Shaping a nanobody interface against RseP

The target is a segment of RseP, the regulator of sigma-E protease of Enterobacteriaceae. Its site combines a largely hydrophobic helix face with neighboring strands and loops, which offer exposed backbone and a few charged side chains.

Target sequence: GSGPQIEPVLENVQPNSAASKAGLQAGDRIVKVDGQPLTQWVTFVMLVRDNPGKSLALEIERQGSPLSLTLIPESKPGNGKAIGFVGIEPKVI

Starting nanobody: EVQLVESGGGLVKPGGSLRLSCAASGRTFSRNGLAWFRQAPGKEREFVSAIIISGITDYADSVKGRFTISRDNAKNSLYLQMNSLRAEDTAVYYCAASKYDEFVTEESDFDYWGQGTLVTVSS

Co-folded model of the target and the binder:
Amino acid sequence: GSGPQIEPVLENVQPNSAASKAGLQAGDRIVKVDGQPLTQWVTFVMLVRDNPGKSLALEIERQGSPLSLTLIPESKPGNGKAIGFVGIEPKVI
Amino acid sequence: EVQLVESGGGLVKPGGSLRLSCAASGRTFSRNGLAWFRQAPGKEREFVSAIIISGITDYADSVKGRFTISRDNAKNSLYLQMNSLRAEDTAVYYCAASKYDEFVTEESDFDYWGQGTLVTVSS
Repeated sequence: GSGPQIEPVLENVQPNSAASKAGLQAGDRIVKVDGQPLTQWVTFVMLVRDNPGKSLALEIERQGSPLSLTLIPESKPGNGKAIGFVGIEPKVI
Repeated sequence: EVQLVESGGGLVKPGGSLRLSCAASGRTFSRNGLAWFRQAPGKEREFVSAIIISGITDYADSVKGRFTISRDNAKNSLYLQMNSLRAEDTAVYYCAASKYDEFVTEESDFDYWGQGTLVTVSS
């Protein structure tokens, strides 16, 4: 495979975003969403997109320590239906 | 600052094909979500297609099945293959980039814009 490698680690979090309001920070690693281990970054992207306005229970690792946060994606206009948006930039290798 | 330059526009008959390219200068595209927008005369600029960093794509309903978005990070380029062109596809086509790996469809969500390439579909 030659596609980009994307770690489930945040490179940046947009100010005044749903991610920022949830307490997410650069360097956080997303470990679980709604109790399910996150094995692929793309799964997180689709969960966010598909859940505008719905609480997602996150378990993250920050500086080696576990932390639980609640993320509520902002509802944005999509292509035919509303989509969720949180304002994050992933670490890309 | 990223500068985006579109190319490949031109005059084509209905049912024809064109391939648009967008090249970035000064930076890599690999950390950007990318999109095409278009603006027909007298109309607001509208979303056409997007490809996010992870490679997932989206299309406006009016172009699904006819247009294909793709990216080549090694060449720092974005493409739009346009098939089965119709008169209503006539517009200036714009390349845009965002810093998100999330789908966005509004102009305000994109940080960088090209100057556009004209596509005219006329019998």

All structures and outcomes here are computed predictions, and no binding has been measured. Numbering runs sequentially along each chain, and residues belong to the nanobody unless marked as the target's. Each candidate is made from and compared with the baseline, the best design so far.

The first candidate, Asp101Asn with Asp109Arg, is predicted to impair binding. In the baseline's CDR3 loop, Asp101 hydrogen-bonds to target Trp41 and Asp109 forms a salt bridge with target Lys76. The variant cannot be placed reliably, so repulsion between arginine and that lysine is only a possible cause.

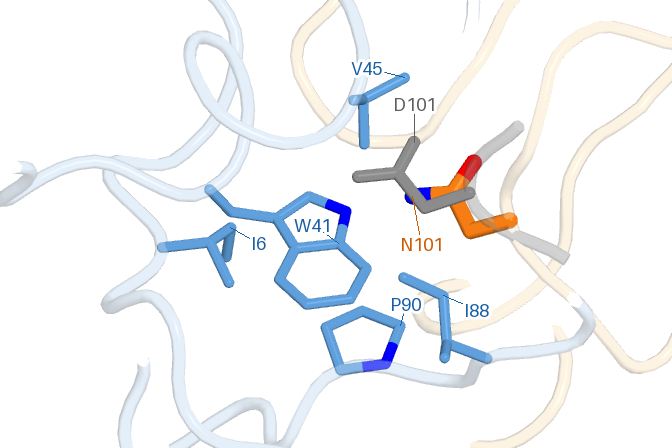
Asp101Asn near target Trp41 and Pro90, with the old side chain gray, the new one orange and target residues blue. In every panel, a dashed line is a polar contact in that particular model; some don't hold up in repeat predictions, and the text doesn't count them.

With Ser54Asp and Val104Gly, predicted affinity falls. Asp54 rests against target Val42, which serine only grazed, but glycine gives up valine's packing on target Phe85. Tyr100 also leaves that ring, and Glu106 loses its salt bridge to target Lys76. Either replacement could be responsible.

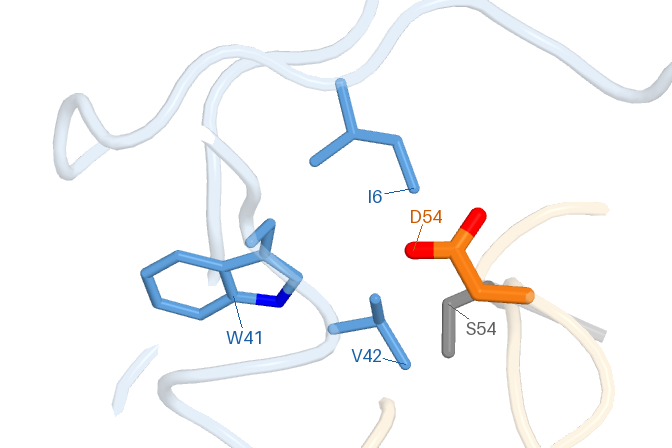
Ser54Asp beside target Ile6, Trp41 and Val42.

Ile56Val with Val104Arg leaves predicted affinity about level. The shorter Val56 loses hold of target Val42 and Met46, while Arg104 still lies against target Phe85 but brings a like charge near target Lys76. A new salt bridge from Arg31 to target Glu89 may compensate. Neither replacement is kept.

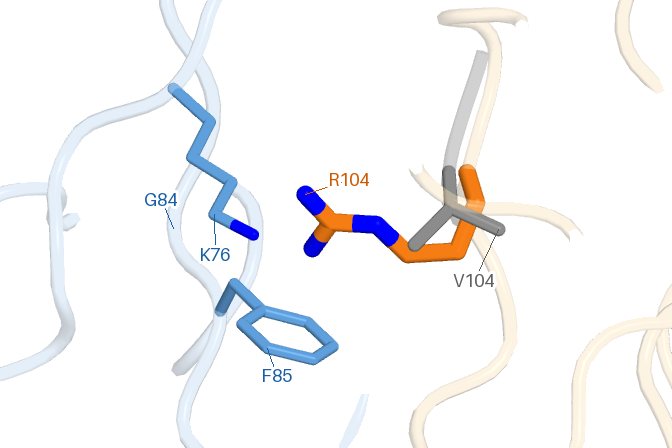
Val104Arg beside target Lys76 and Phe85.

Ser54Val and Tyr59Asn together are computed to be neutral, so the baseline stands. Val54 adds hydrophobic contact with target Ile6 and Val42, to no evident benefit. Position 59 keeps its hydrogen bond to target Asn79, which it makes through the backbone.

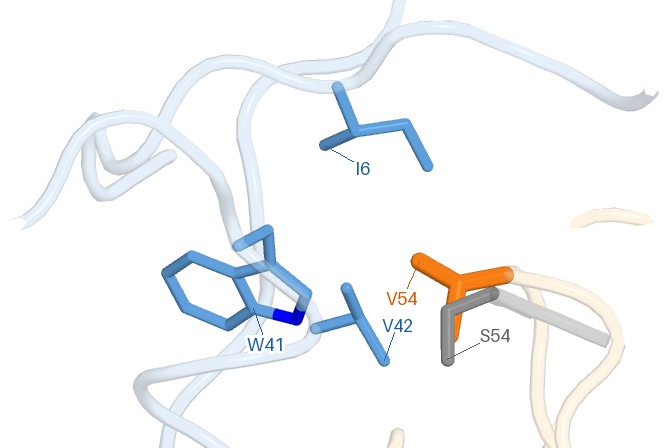
Ser54Val beside target Ile6 and Val42.

Asn32Leu with Tyr100Val gives a large predicted gain and becomes the baseline. Tyrosine lay against target Gln14 and Phe85; valine keeps the former and settles against target Gly87 and Ile88, suggesting that a compact side chain fits closer to the backbone there. Asp101 gains packing on target Trp41, and Asp58 trades target Arg49 for target Asn79. Neither residue at 32 makes steady target contact, though leucine could help indirectly.

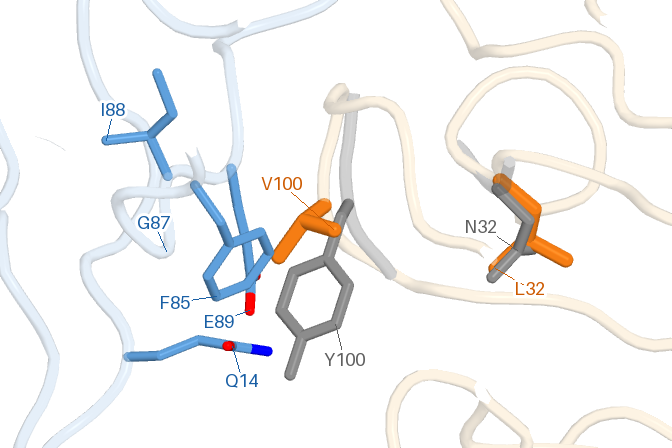
Tyr100Val and Asn32Leu, with target Gln14, Phe85, Gly87 and Ile88.

Ser54Val paired with Glu102Tyr is computed to be strongly unfavorable. In the baseline, Ser54 touches target Val42, and Glu102 hydrogen-bonds to the backbone of target Val86, Gly87 and Ile88. No dependable pose emerges. Since Val54 was tolerated earlier, suspicion falls on losing the glutamate.

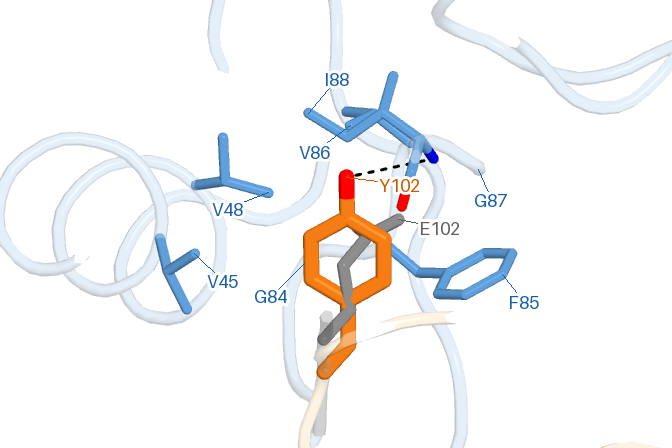
Glu102Tyr near target Val86, Gly87 and Ile88.

With Ser30Met and Ile53Trp, predicted affinity falls sharply. Isoleucine rested on target Pro90, whereas the bulky tryptophan meets target Pro4, Ile6 and Val92. Met30 loses serine's faint contacts, and Lys99 parts from target Glu89. The larger ring may displace the binder from a better fit.

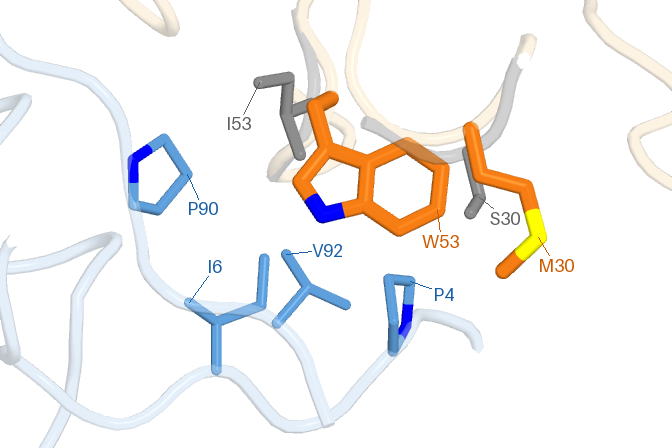
Ile53Trp and Ser30Met, with target Pro4, Ile6, Pro90 and Val92.

The candidate carrying Glu102Tyr and Val104Leu greatly underperforms in silico. Leucine preserves the contact with target Phe85. Tyrosine reaches target Val45 and Arg49 and bonds to the backbone of target Gly84, but glutamate's hydrogen bonds are gone, as is the backbone bond between Asp101 and target Ile88. New packing apparently cannot replace this network.

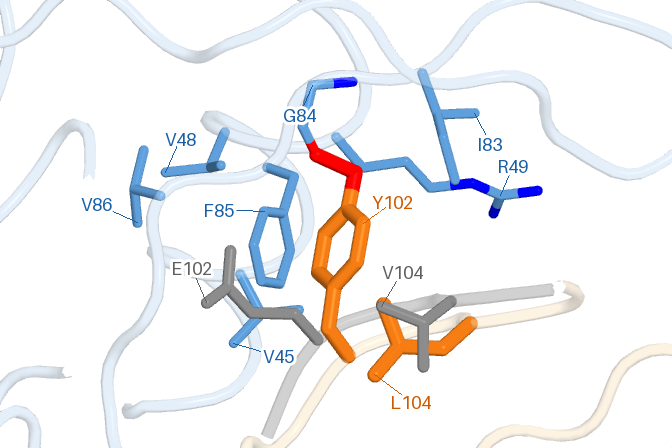
Glu102Tyr and Val104Leu among target Val45, Arg49, Gly84 and Phe85.

Glu102Arg with Thr105Asn brings a large predicted loss. Thr105 had bonded to the backbone of target Pro77, but the new arrangement is too uncertain to read. Glutamate can accept hydrogen bonds from backbone NH groups, and arginine, a donor, probably cannot take over that role.

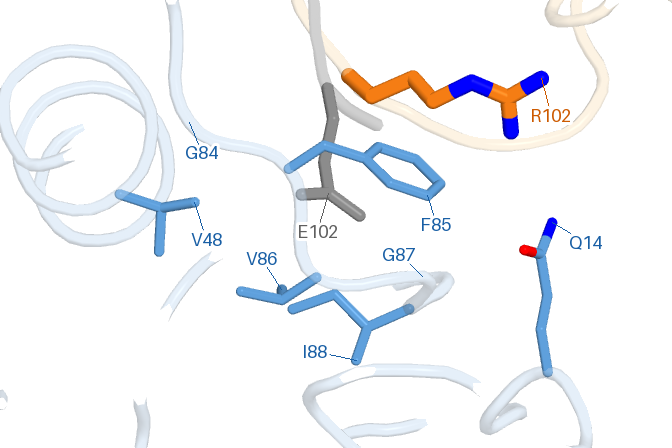
Glu102Arg near target Phe85, Val86, Gly87 and Ile88.

Combining Ile56Leu and Tyr59Arg makes little predicted difference, and neither is retained. Leucine keeps target Met46 but lets go of target Val42, while the backbone bond from 59 to target Asn79 again survives. These CDR2 positions appear fairly tolerant.

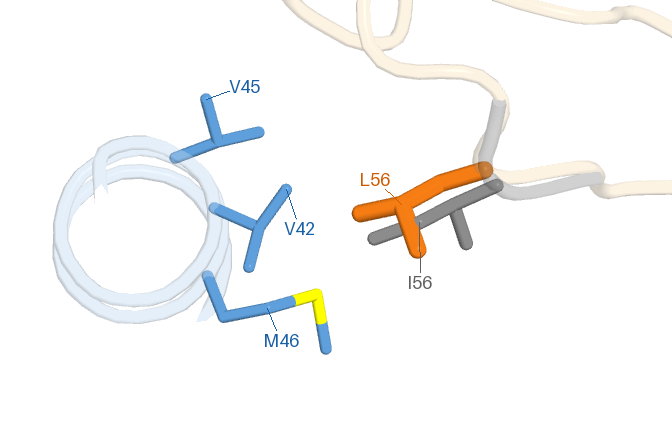
Ile56Leu beside target Val42, Val45 and Met46.

Glu102Tyr with Asp109Trp is predicted to impair binding severely. The pair removes both the carboxylate that held the target's backbone and the one paired with target Lys76. Both losses may matter, but there is no trustworthy pose to show what follows.

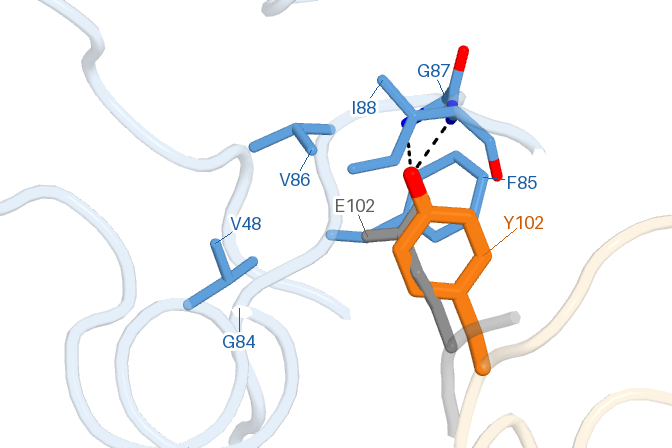
Glu102Tyr near target Gly84, Phe85 and Val86.

Val100Leu and Phe103Thr together underperform in silico. Leucine touches target Phe85 in place of target Ile88. Phe103 covered target Val45, Met46 and Arg49; threonine hydrogen-bonds to that arginine and touches target Ile83, but leaves the helix's hydrophobic patch, a plausible cost.

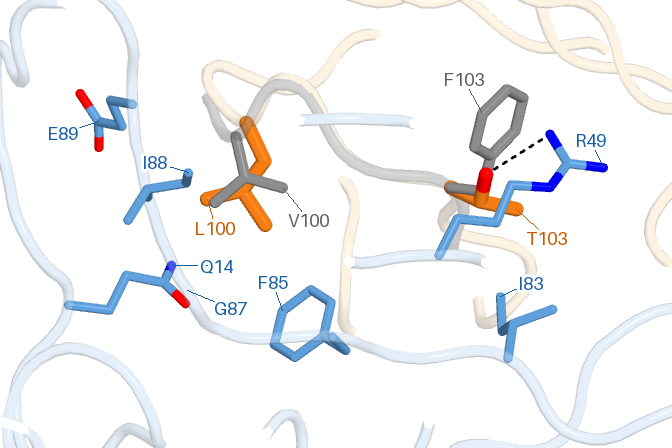
Val100Leu and Phe103Thr, with target Arg49, Ile83, Phe85 and Ile88.

For Arg31Tyr with Phe103Tyr, the result is a predicted loss. Position 31 stays on target Val92. Tyr103, like threonine, bonds to target Arg49 while giving up target Val45 and Met46, which hints that a hydroxyl is unhelpful here.

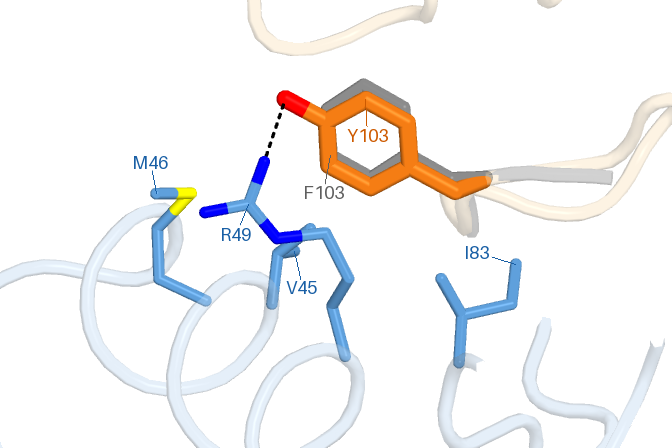
Phe103Tyr beside target Val45, Met46 and Arg49.

Val100His with Asp109Trp is computed to be highly unfavorable. Histidine only brushes target Gln14, Gly87 and Ile88, where valine sat closely. Tryptophan spreads over target Gln14, Lys76 and Phe85 but cannot form aspartate's salt bridge. Added surface seems a poor exchange for fit and charge pairing.

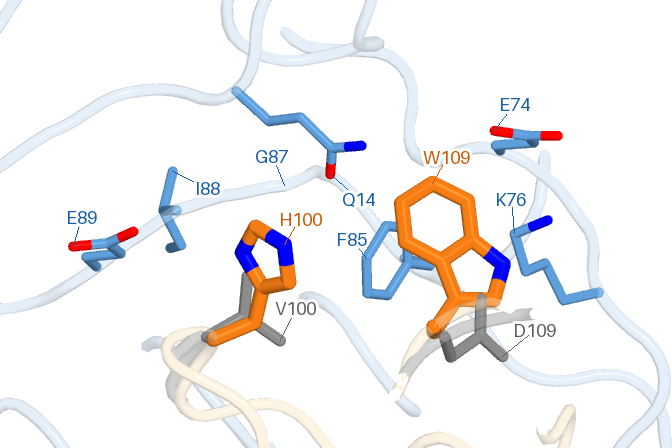
Val100His and Asp109Trp, with target Gln14, Lys76 and Phe85.

Pairing Val100Lys with Glu102Leu produces a large predicted loss. Lysine puts a long, charged side chain where valine nestled against target Gly87 and Ile88, and leucine's side chain cannot make glutamate's hydrogen bonds to the target's backbone. Either could be costly, but the modelled complex is too doubtful to reveal the new contacts.

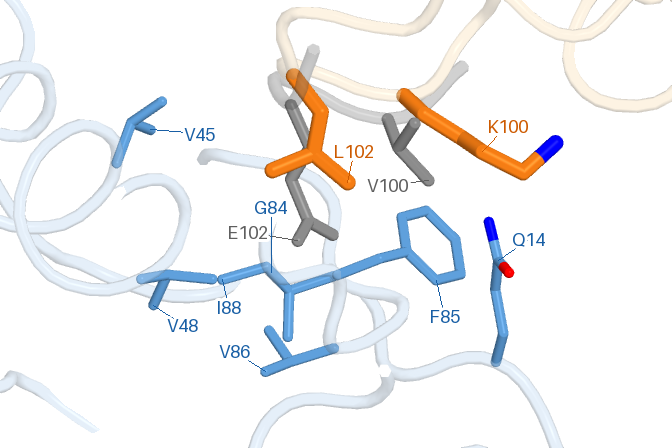
Glu102Leu and Val100Lys, with target Gln14, Phe85, Val86 and Ile88.

With Val104Gly and Glu107Asp, predicted affinity rises, and both join the baseline. Glycine leaves target Phe85 and only skims target Pro77 and Ile83, while position 107 has no steady contact before or after. Asp58 regains its salt bridge to target Arg49, perhaps as the loop resettles. The local contacts do not explain the gain, and because Val104Gly was earlier part of a predicted loss, its partner or background probably matters.

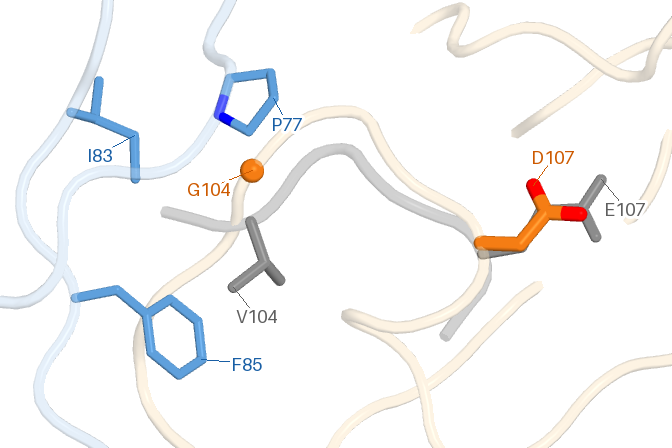
Val104Gly and Glu107Asp, with target Pro77, Ile83 and Phe85.

Ser54Gly with Thr105Val is computed to be unfavorable. Glycine loosens the contact with target Val42. Valine, though shaped like threonine and still against target Gly78 and Asn79, loses the backbone-to-backbone bond with target Pro77, suggesting a shift in the loop.

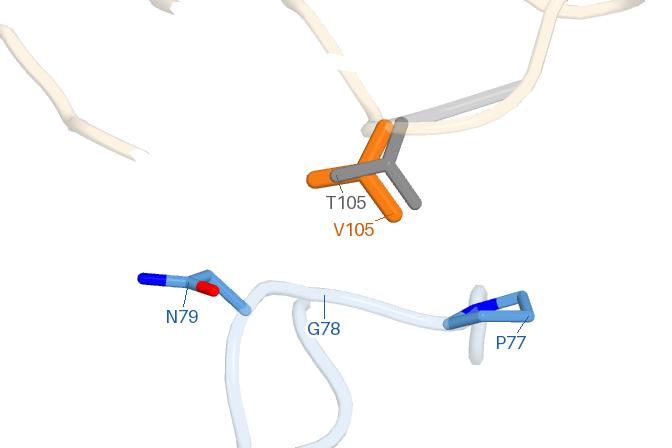
Thr105Val beside target Pro77, Gly78 and Asn79.

A candidate with Asp101Glu and Gly104Ala shows a large predicted loss. The longer glutamate keeps its backbone bond to target Ile88 but no longer hydrogen-bonds to target Trp41. Alanine restores contact with target Phe85, while Asp58 loses target Arg49. Either small extension may disturb a close fit.

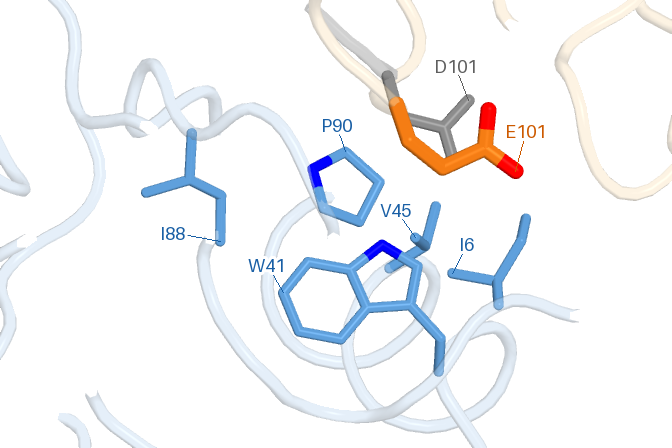
Asp101Glu among target Ile6, Trp41, Ile88 and Pro90.

Under Asp58Asn and Glu106Ile, predicted affinity falls steeply. Asp58 had paired with target Arg49 and bonded to target Asn79, and Glu106 had rested on target Pro77. Removing two negative charges near a basic surface may be the cause, but the variant's placement is too uncertain to tell.

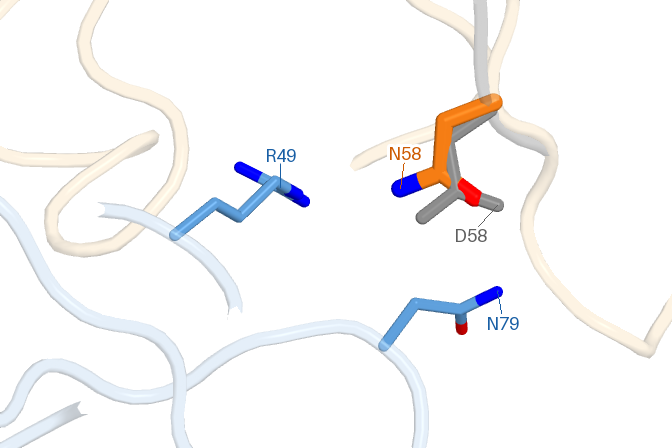
Asp58Asn laid onto the baseline's pose, near target Arg49 and Asn79.

The best design carries Asn32Leu, Tyr100Val, Val104Gly and Glu107Asp, and it far outperforms the starting nanobody in silico, with a confidently modelled interface.

Final sequence: EVQLVESGGGLVKPGGSLRLSCAASGRTFSRLGLAWFRQAPGKEREFVSAIIISGITDYADSVKGRFTISRDNAKNSLYLQMNSLRAEDTAVYYCAASKVDEFGTEDSDFDYWGQGTLVTVSS

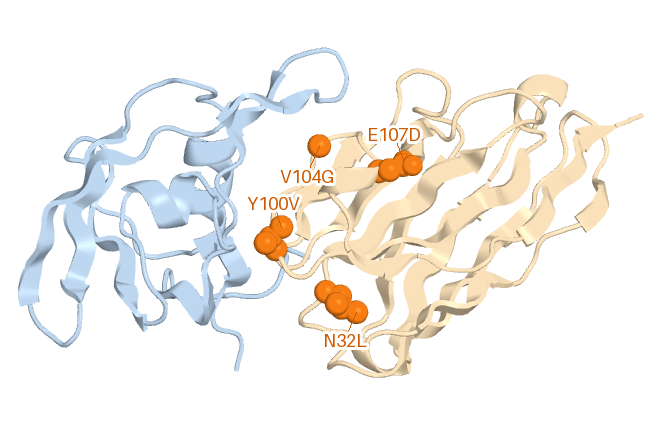
The final complex, with the target pale blue, the binder pale orange and side chains that differ from the start as orange spheres.

The predictions favor a binder whose CDR3 grips the target's exposed backbone from Val86 to Ile88. Glutamate at 102 has the strongest support, since every candidate lacking it fares far worse. Around it, the favored pattern is a compact valine at 100, a short aspartate at 101 for target Trp41, phenylalanine at 103 against target Arg49, and threonine at 105 beside target Pro77. Aspartates at 58 and 109 answer the positive charges of target Arg49 and Lys76. Positions 54, 56 and 59 allow some variation, while glycine at 104 is favored only in context.

Because the replacements come in pairs, each individual preference remains an inference. Taken together, the predictions argue against removing the interface carboxylates, adding bulky rings at 53 or 100, or placing a hydroxyl at 103, even when the change creates new contacts.